The target is a putative pterin-4-alpha-carbinolamine dehydratase from Synechococcus.

Target sequence: MARLLNDSELKELPSILPGWQVQDGKIKRTWRFNDFSEAFAFMVRVAMAAEQLGHHPDWSNSWNKVSIELVCHDLGGISDLDINLAKQINQICP

Starting nanobody, numbered sequentially along the chain: QVQLQESGGGSVQAGGSLTLSCAASGYTFNVSTMGWFRQAPGKENEGVAAISDDGGSTTYADSVKGRFTISRDNAKDTVYLRMNSLKPEDTAIYYCASSLFKSFPRESFSYWGQGTQVTVSS

Structure prediction before any mutation:
Amino acid sequence: MARLLNDSELKELPSILPGWQVQDGKIKRTWRFNDFSEAFAFMVRVAMAAEQLGHHPDWSNSWNKVSIELVCHDLGGISDLDINLAKQINQICP
Amino acid sequence: QVQLQESGGGSVQAGGSLTLSCAASGYTFNVSTMGWFRQAPGKENEGVAAISDDGGSTTYADSVKGRFTISRDNAKDTVYLRMNSLKPEDTAIYYCASSLFKSFPRESFSYWGQGTQVTVSS
């Protein structure tokens, strides 16, 4: 079950999620790869992690650029599922 | 789905030893703080031990220091609690828990196992 982060957990985000920014009530990060094939391969690995977790990103891709936003729409904020997926994404591509 | 499964509980005489195991799946274990909690009959759930994601930091309740050891094997996605010199007051249901955060407050542990019973007879 997803739950919203409390204030102390929100303060930990820079430490536990390097590269992600808190903006507009969401966590966001952008990657640039060498080419489209590398960007797409990254997206495929993220998709597998998201499906296994049961929590999915709002994302876009243009050529070698992938932008990912995470939020729990049902709860209206940043949830523990968003953090879990973000950590898995960082494992895929630091 | 995140799942934690404890094992290794049972009955033992006072002064004996047990080792609990907790197998994790469905998330990135090697970047998660792991903890053991226990609940004795009629008492509040209390923290027993916790270990950082890389194993470099551990903390213990005063009542178990010197007797219990928490460790982890990130290759097997498993955390352990070795319990030596067991006392009747250690009788409780022991829960494995996982946190996505580095700090150890109980409210930050989001994923919990079902628990394993440890009974220590005098």

All structures and binding effects described here were computed, not measured.

## Design 1: Tyr27Gly/Leu100Ile

The nanobody's Tyr27, in CDR1, only grazed the target's Gln88. Leu100, in CDR3, lay against the target's Asp80, Ile83, Asn84 and Lys87, with a backbone hydrogen bond to Lys87. Replacing both was predicted to weaken binding greatly, and no reliable pose emerged. Glycine may have loosened CDR1, or isoleucine may have fitted poorly.

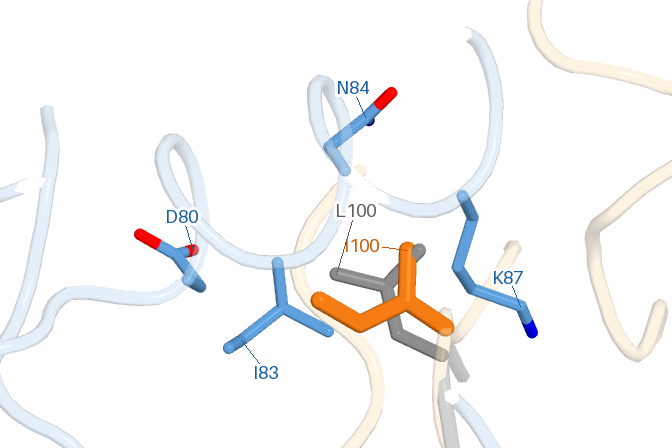
Leu100Ile beside Asp80, Ile83, Asn84 and Lys87, with the old side chain gray, the new one orange and target residues blue. Throughout, dashed lines are the polar contacts of just the one model drawn; the text counts only contacts that most of the models share.

## Design 2: Val31Phe/Phe101Tyr

In CDR1, Val31 touched the target's Lys87 and Gln91 and made a backbone hydrogen bond to Lys87. In CDR3, Phe101 nestled among the target's Leu5, Glu9, Glu12 and Ile16. Predicted binding weakened sharply, leaving the pose uncertain. A ring may be too bulky at 31, or a hydroxyl unwelcome near the target's nonpolar side chains.

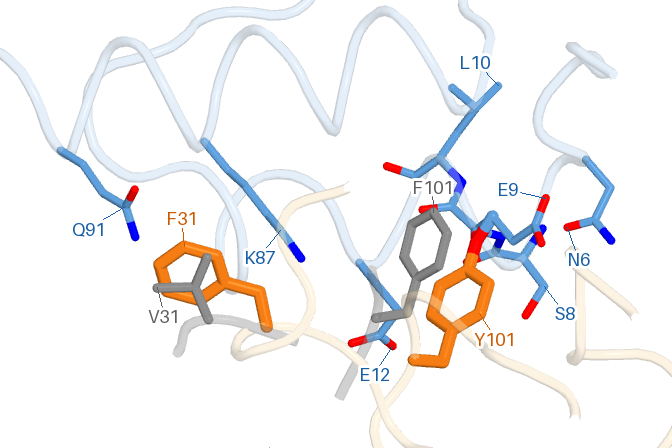
Val31Phe and Phe101Tyr with target residues including Glu9, Glu12, Lys87 and Gln91.

## Design 3: Val31Ile

This replacement added one carbon to the valine resting against the target's Lys87 and Gln91. It was predicted to strengthen binding, and the design became the parent. Ile31 kept valine's contacts and also reached the target's Asn84, although the nanobody's Tyr111 lost its hydrogen bond to that residue. Isoleucine probably covered more of the helix while preserving valine's branch next to the backbone.

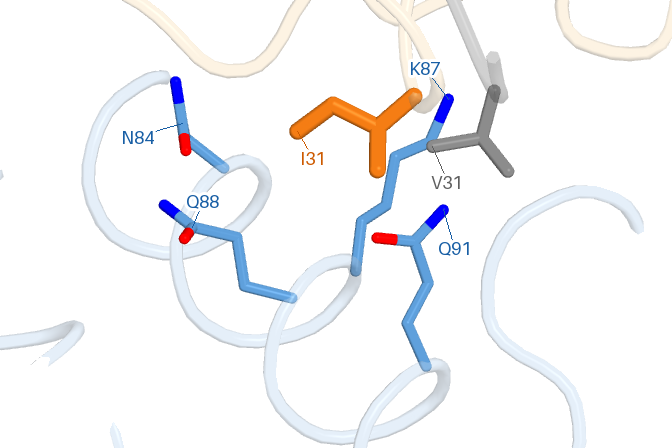
Val31Ile beside the target's Asn84, Lys87, Gln88 and Gln91.

## Design 4: Asn30Asp/Ser108Phe

In the new parent, Asn30 of CDR1 just brushed the target's Gln91, and Ser108 of CDR3 skimmed the target's Arg3 and Glu9. Together the replacements were predicted to weaken binding. Asp30 stayed in slight contact with Gln91, while Phe108 spread over the target's Ser8, Glu9 and Glu12. These contacts do not explain the loss.

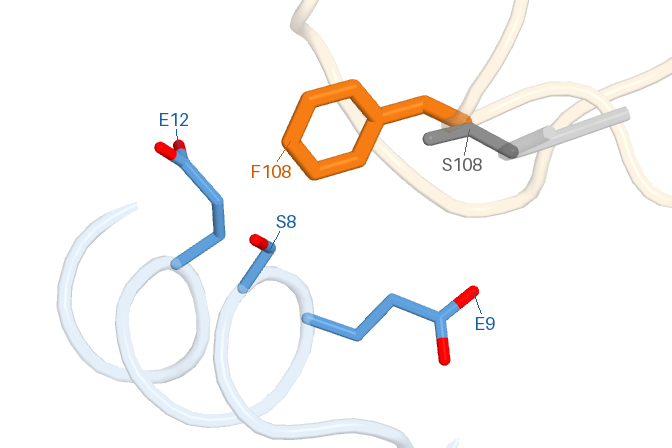
Ser108Phe beside the target's Ser8, Glu9 and Glu12.

## Design 5: Ile31Leu/Tyr111Phe

Ile31 leaned on the target's Asn84, Lys87 and Gln91, whereas Tyr111, in CDR3, had no lasting target contact. The prediction was for weaker binding. Leu31 held on to Lys87, backbone hydrogen bond included, but lost the other two, and Phe111 found no partner. Moving the branch outward may have spoiled the fit at 31, though the missing hydroxyl at 111 could also matter.

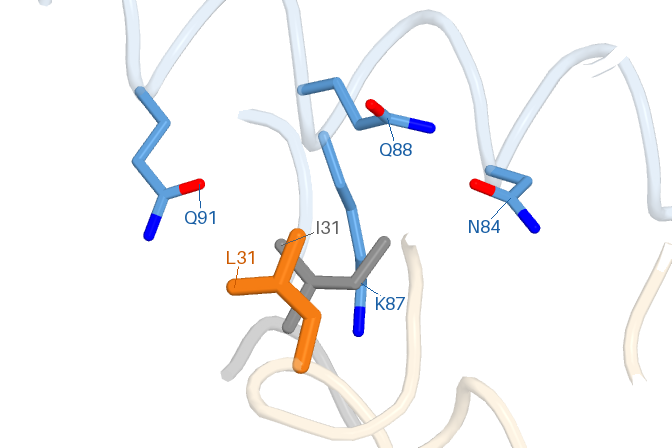
Ile31Leu beside the target's Asn84, Lys87, Gln88 and Gln91.

## Design 6: Asn30Val/Leu100Ile

Asn30 lightly touched the target's Gln91. Leu100 sat against the target's Asp80, Ile83 and Asn84, its backbone bonded to Lys87. This pair was predicted to weaken binding severely, and the nanobody could not be placed with confidence. Leu100Ile had now appeared in two large losses, though never alone.

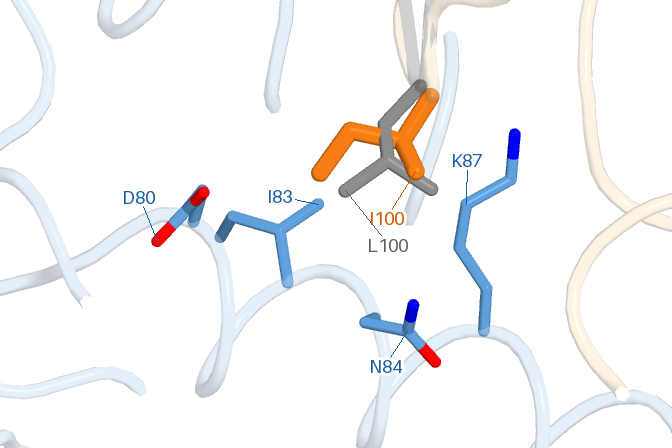
Leu100Ile among the target's Asp80, Ile83, Asn84 and Lys87.

## Design 7: Ser32Tyr/Ser108Phe

Ser32, in CDR1, made no steady contact, and Ser108 only skimmed the target's Arg3 and Glu9. Aromatic rings at both positions were predicted to strengthen binding, making this the parent.

Tyr32 hydrogen-bonded to the target's Asn84, and Phe108 lay against the target's Ser8 and Glu9. Elsewhere, the nanobody's Asn30 gained a backbone hydrogen bond to Gln91, its Ile31 reached Gln88, and its Lys102 met Ser15. The larger side chains probably bridged gaps that serine could not. Phe108 had also appeared in design 4, so its value may depend on its company.

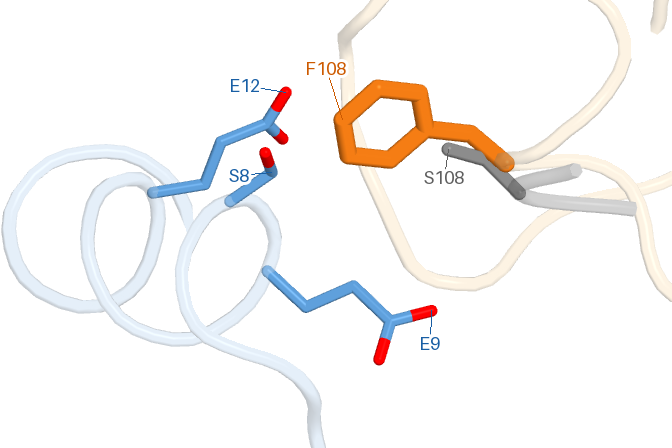
Ser108Phe near the target's Ser8, Glu9 and Glu12.

## Design 8: Thr28Val/Met34Thr

Both positions lie in CDR1, where Thr28 rested on the target's Gln88 and Met34 had no steady target contact. Binding was predicted to weaken greatly. The nanobody took a different pose, with Val28 against the target's Asp80, Leu81 and Asn84 and its backbone hydrogen-bonded to Asp80. Thr34 stayed clear of the target, but residue 34 usually points into a nanobody's core, so shrinking it may have unsettled the loop.

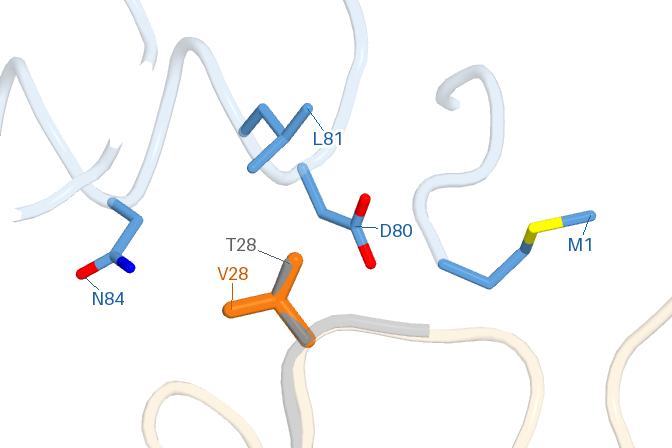
Thr28Val near the target's Asp80, Leu81 and Asn84, with the old binder laid onto the new pose.

## Design 9: Leu100Val/Phe108Ala

Two CDR3 side chains were shortened: Leu100, which touched the target's Asp80, Ile83 and Asn84, and Phe108, which covered the target's Ser8 and Glu9. The result was much weaker predicted binding and no dependable pose. Less nonpolar surface was probably buried, but the two effects cannot be separated.

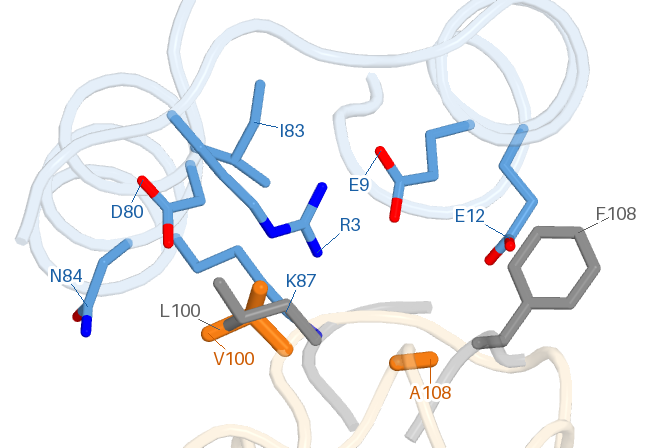
Leu100Val and Phe108Ala with target residues including Glu9, Asp80, Ile83 and Asn84.

## Design 10: Leu100Ile

Here the leucine against the target's Asp80, Ile83 and Asn84 was the only residue replaced. That was enough for a large predicted weakening, with no trustworthy pose. Leucine and isoleucine are equal in size and similarly hydrophobic, so shape is the likely cause. A branch next to the backbone may crowd the loop or disturb its hydrogen bond to the target's Lys87.

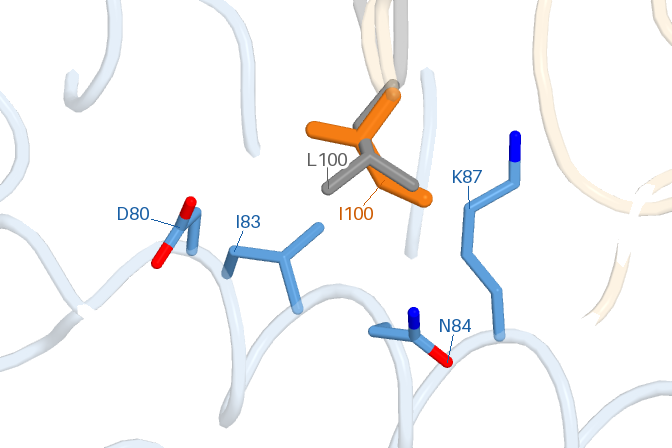
Leu100Ile with the target's Asp80, Ile83, Asn84 and Lys87.

## Design 11: Ile31Leu/Ser110Ala

Ile31 contacted the target's Asn84, Lys87 and Gln88, while Ser110, in CDR3, grazed the target's Arg3. Predicted binding became far weaker, and the pose was unresolved. Together with design 5, this suggests that leucine suits position 31 poorly, although both designs carried a second replacement.

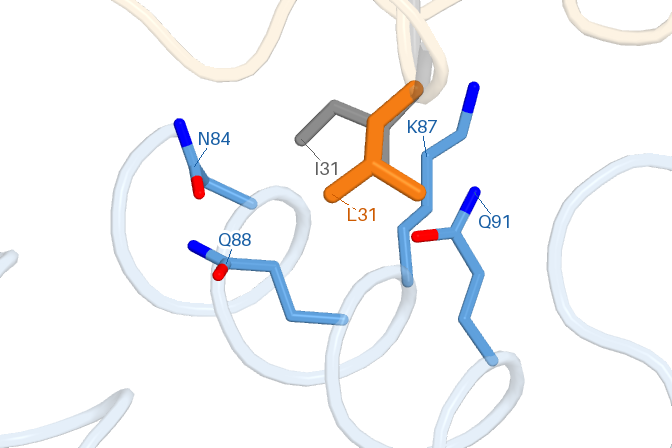
Ile31Leu near the target's Asn84, Lys87, Gln88 and Gln91, with the variant laid onto the parent's pose.

## Design 12: Met34Thr

Met34, which made no steady contact with the target, was now replaced alone. The change was predicted to weaken binding drastically, and no convincing pose was found. Interface contacts cannot explain this, but methionine may support CDR1 from beneath. This replacement could also account for the loss in design 8.

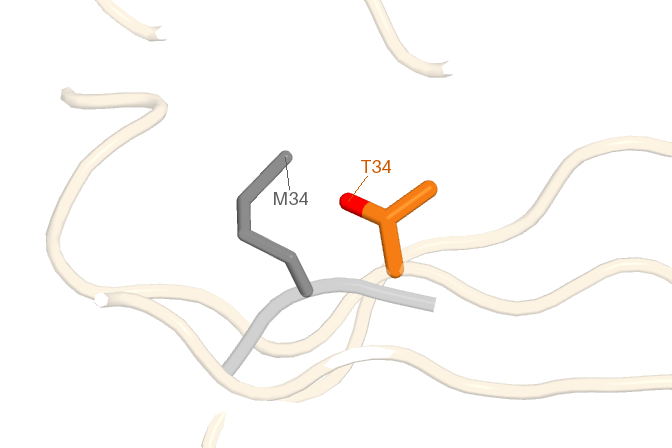
Met34Thr, with no target residue close enough to be drawn.

## Design 13: Thr28Ser/Asn30Leu

Thr28 pressed against the target's Gln88, and Asn30 hydrogen-bonded to the target's Gln91 through both backbone and side chain. A large weakening of binding was predicted. Ser28 and Leu30 only brushed those glutamines. Serine lacks threonine's methyl group and leucine's side chain cannot hydrogen-bond, so either could have loosened CDR1's hold.

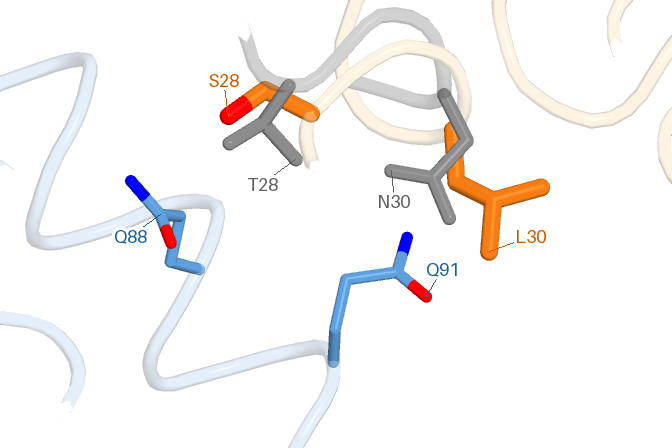
Thr28Ser and Asn30Leu beside the target's Gln88 and Gln91.

## Design 14: Leu100Ile/Ser103Tyr

Leu100 met the target's Asp80, Ile83 and Asn84, while nearby Ser103 bonded to the target's Glu12 through its backbone and hydroxyl. The pair was predicted to weaken binding greatly and gave no reliable pose. Leu100Ile had done that alone, so little can be concluded about tyrosine at 103.

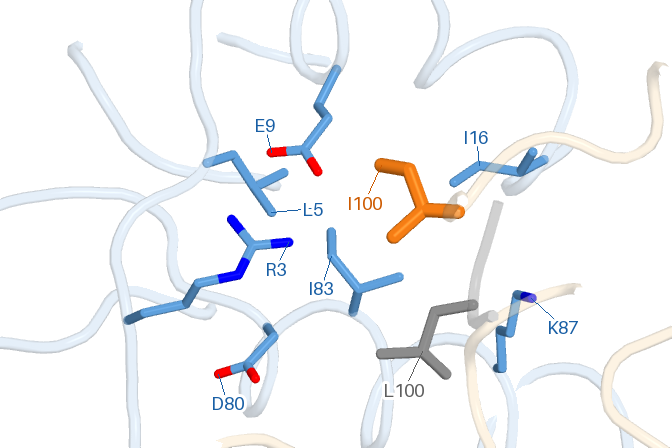
Leu100Ile with target residues including Asp80, Ile83 and Lys87.

## Design 15: Thr28Asn

The threonine resting on the target's Gln88 became asparagine. Predicted binding fell steeply, and the nanobody's placement was uncertain. Asparagine is more polar and lacks threonine's methyl-bearing branch, which may be what fits against the glutamine.

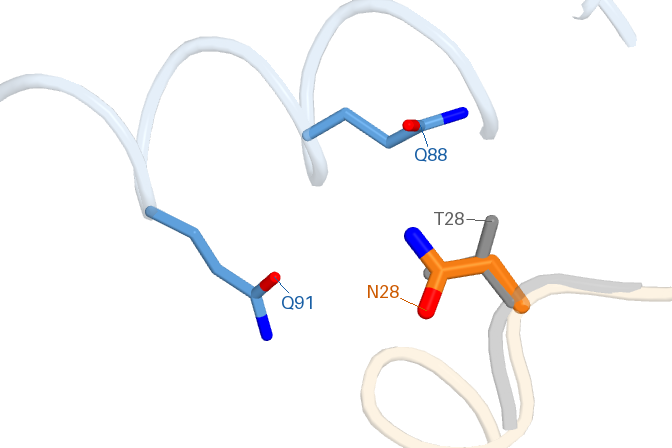
Thr28Asn near the target's Gln88 and Gln91, with the variant laid onto the parent's pose.

## Design 16: Leu100Glu

Glutamate took the place of the leucine touching the target's Asp80, Ile83 and Asn84. It was predicted to weaken binding severely, without a credible pose. Although the target's Lys87 offered a positive charge nearby, burying a carboxylate beside Asp80 and Ile83 was probably too costly.

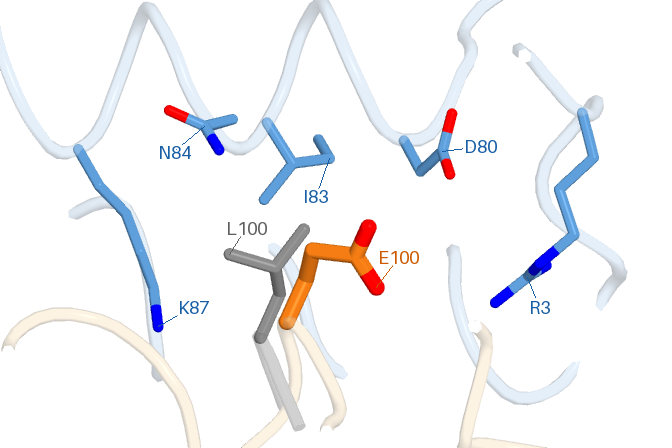
Leu100Glu with the target's Arg3, Asp80, Ile83, Asn84 and Lys87.

## Design 17: Thr28Val/Asn30Asp

Thr28 lay against the target's Gln88, and Asn30 hydrogen-bonded to the target's Gln91. These shape-preserving replacements were predicted to strengthen binding, and the design became the parent.

Val28 still touched Gln88, and Asp30 kept the backbone and side-chain bonds to Gln91, so the contacts alone do not explain the gain. Valine may offer a better nonpolar surface, or aspartate a stronger hydrogen-bond acceptor. Each had appeared in a design predicted to bind more weakly, which shows how a paired result can mislead about one replacement.

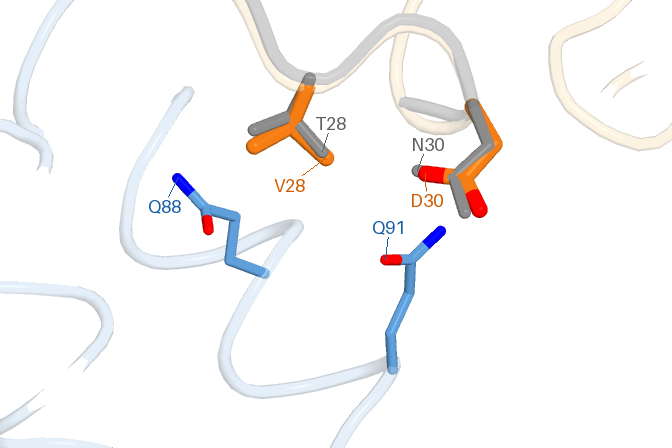
Thr28Val and Asn30Asp beside the target's Gln88 and Gln91.

## Design 18: Ile31Trp/Lys102Asn

Ile31 now touched the target's Asn84, Lys87, Gln88 and Gln91. Lys102, in CDR3, lay along the target's Ser15 and Ile16, hydrogen-bonding to Ser15's backbone and, through its own backbone, to Glu12. Binding was predicted to weaken sharply, with no dependable pose. Tryptophan may have overfilled its site, and asparagine lacks lysine's reach and charge.

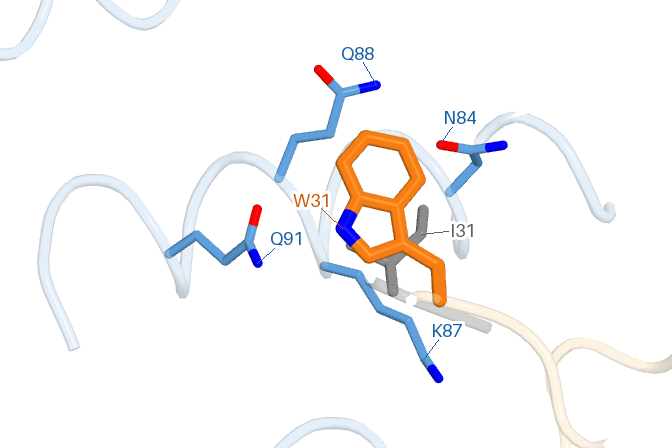
Ile31Trp beside the target's Asn84, Lys87, Gln88 and Gln91.

## What this target wants

Design 17 was the best overall, carrying Thr28Val/Asn30Asp/Val31Ile/Ser32Tyr/Ser108Phe. It was predicted to bind far more strongly than the starting nanobody, with a confidently modelled interface.

Final sequence: QVQLQESGGGSVQAGGSLTLSCAASGYVFDIYTMGWFRQAPGKENEGVAAISDDGGSTTYADSVKGRFTISRDNAKDTVYLRMNSLKPEDTAIYYCASSLFKSFPREFFSYWGQGTQVTVSS

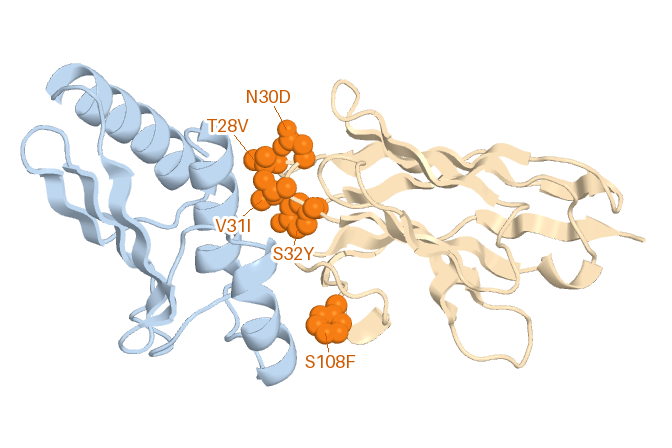
The final complex, with the target pale blue, the nanobody pale orange and side chains that differ from the start as orange spheres.

Along the target's helix from Asp80 to Gln91, the predictions favor closely fitted nanobody side chains: a small branched residue at 28 against Gln88, a hydrogen-bond acceptor at 30 for Gln91, isoleucine at 31, and leucine at 100 beside Ile83. Backbone hydrogen bonds from 31 and 100 hold the target's Lys87.

On the target's stretch from Leu5 to Ile16, the favored design keeps the nanobody's Phe101 against Leu5 and Ile16, Lys102 along Ser15, and Ser103 bonded to Glu12, though none of these was varied alone. Tyrosine at 32, reaching the target's Asn84, and phenylalanine at 108, covering its Ser8 and Glu9, were favored as a pair.

The predictions argue against isoleucine or glutamate at 100, asparagine at 28, and threonine in place of the apparently structural Met34. On evidence from pairs only, they also discourage valine at 100, nonpolar residues at 30, and leucine or aromatic rings at 31.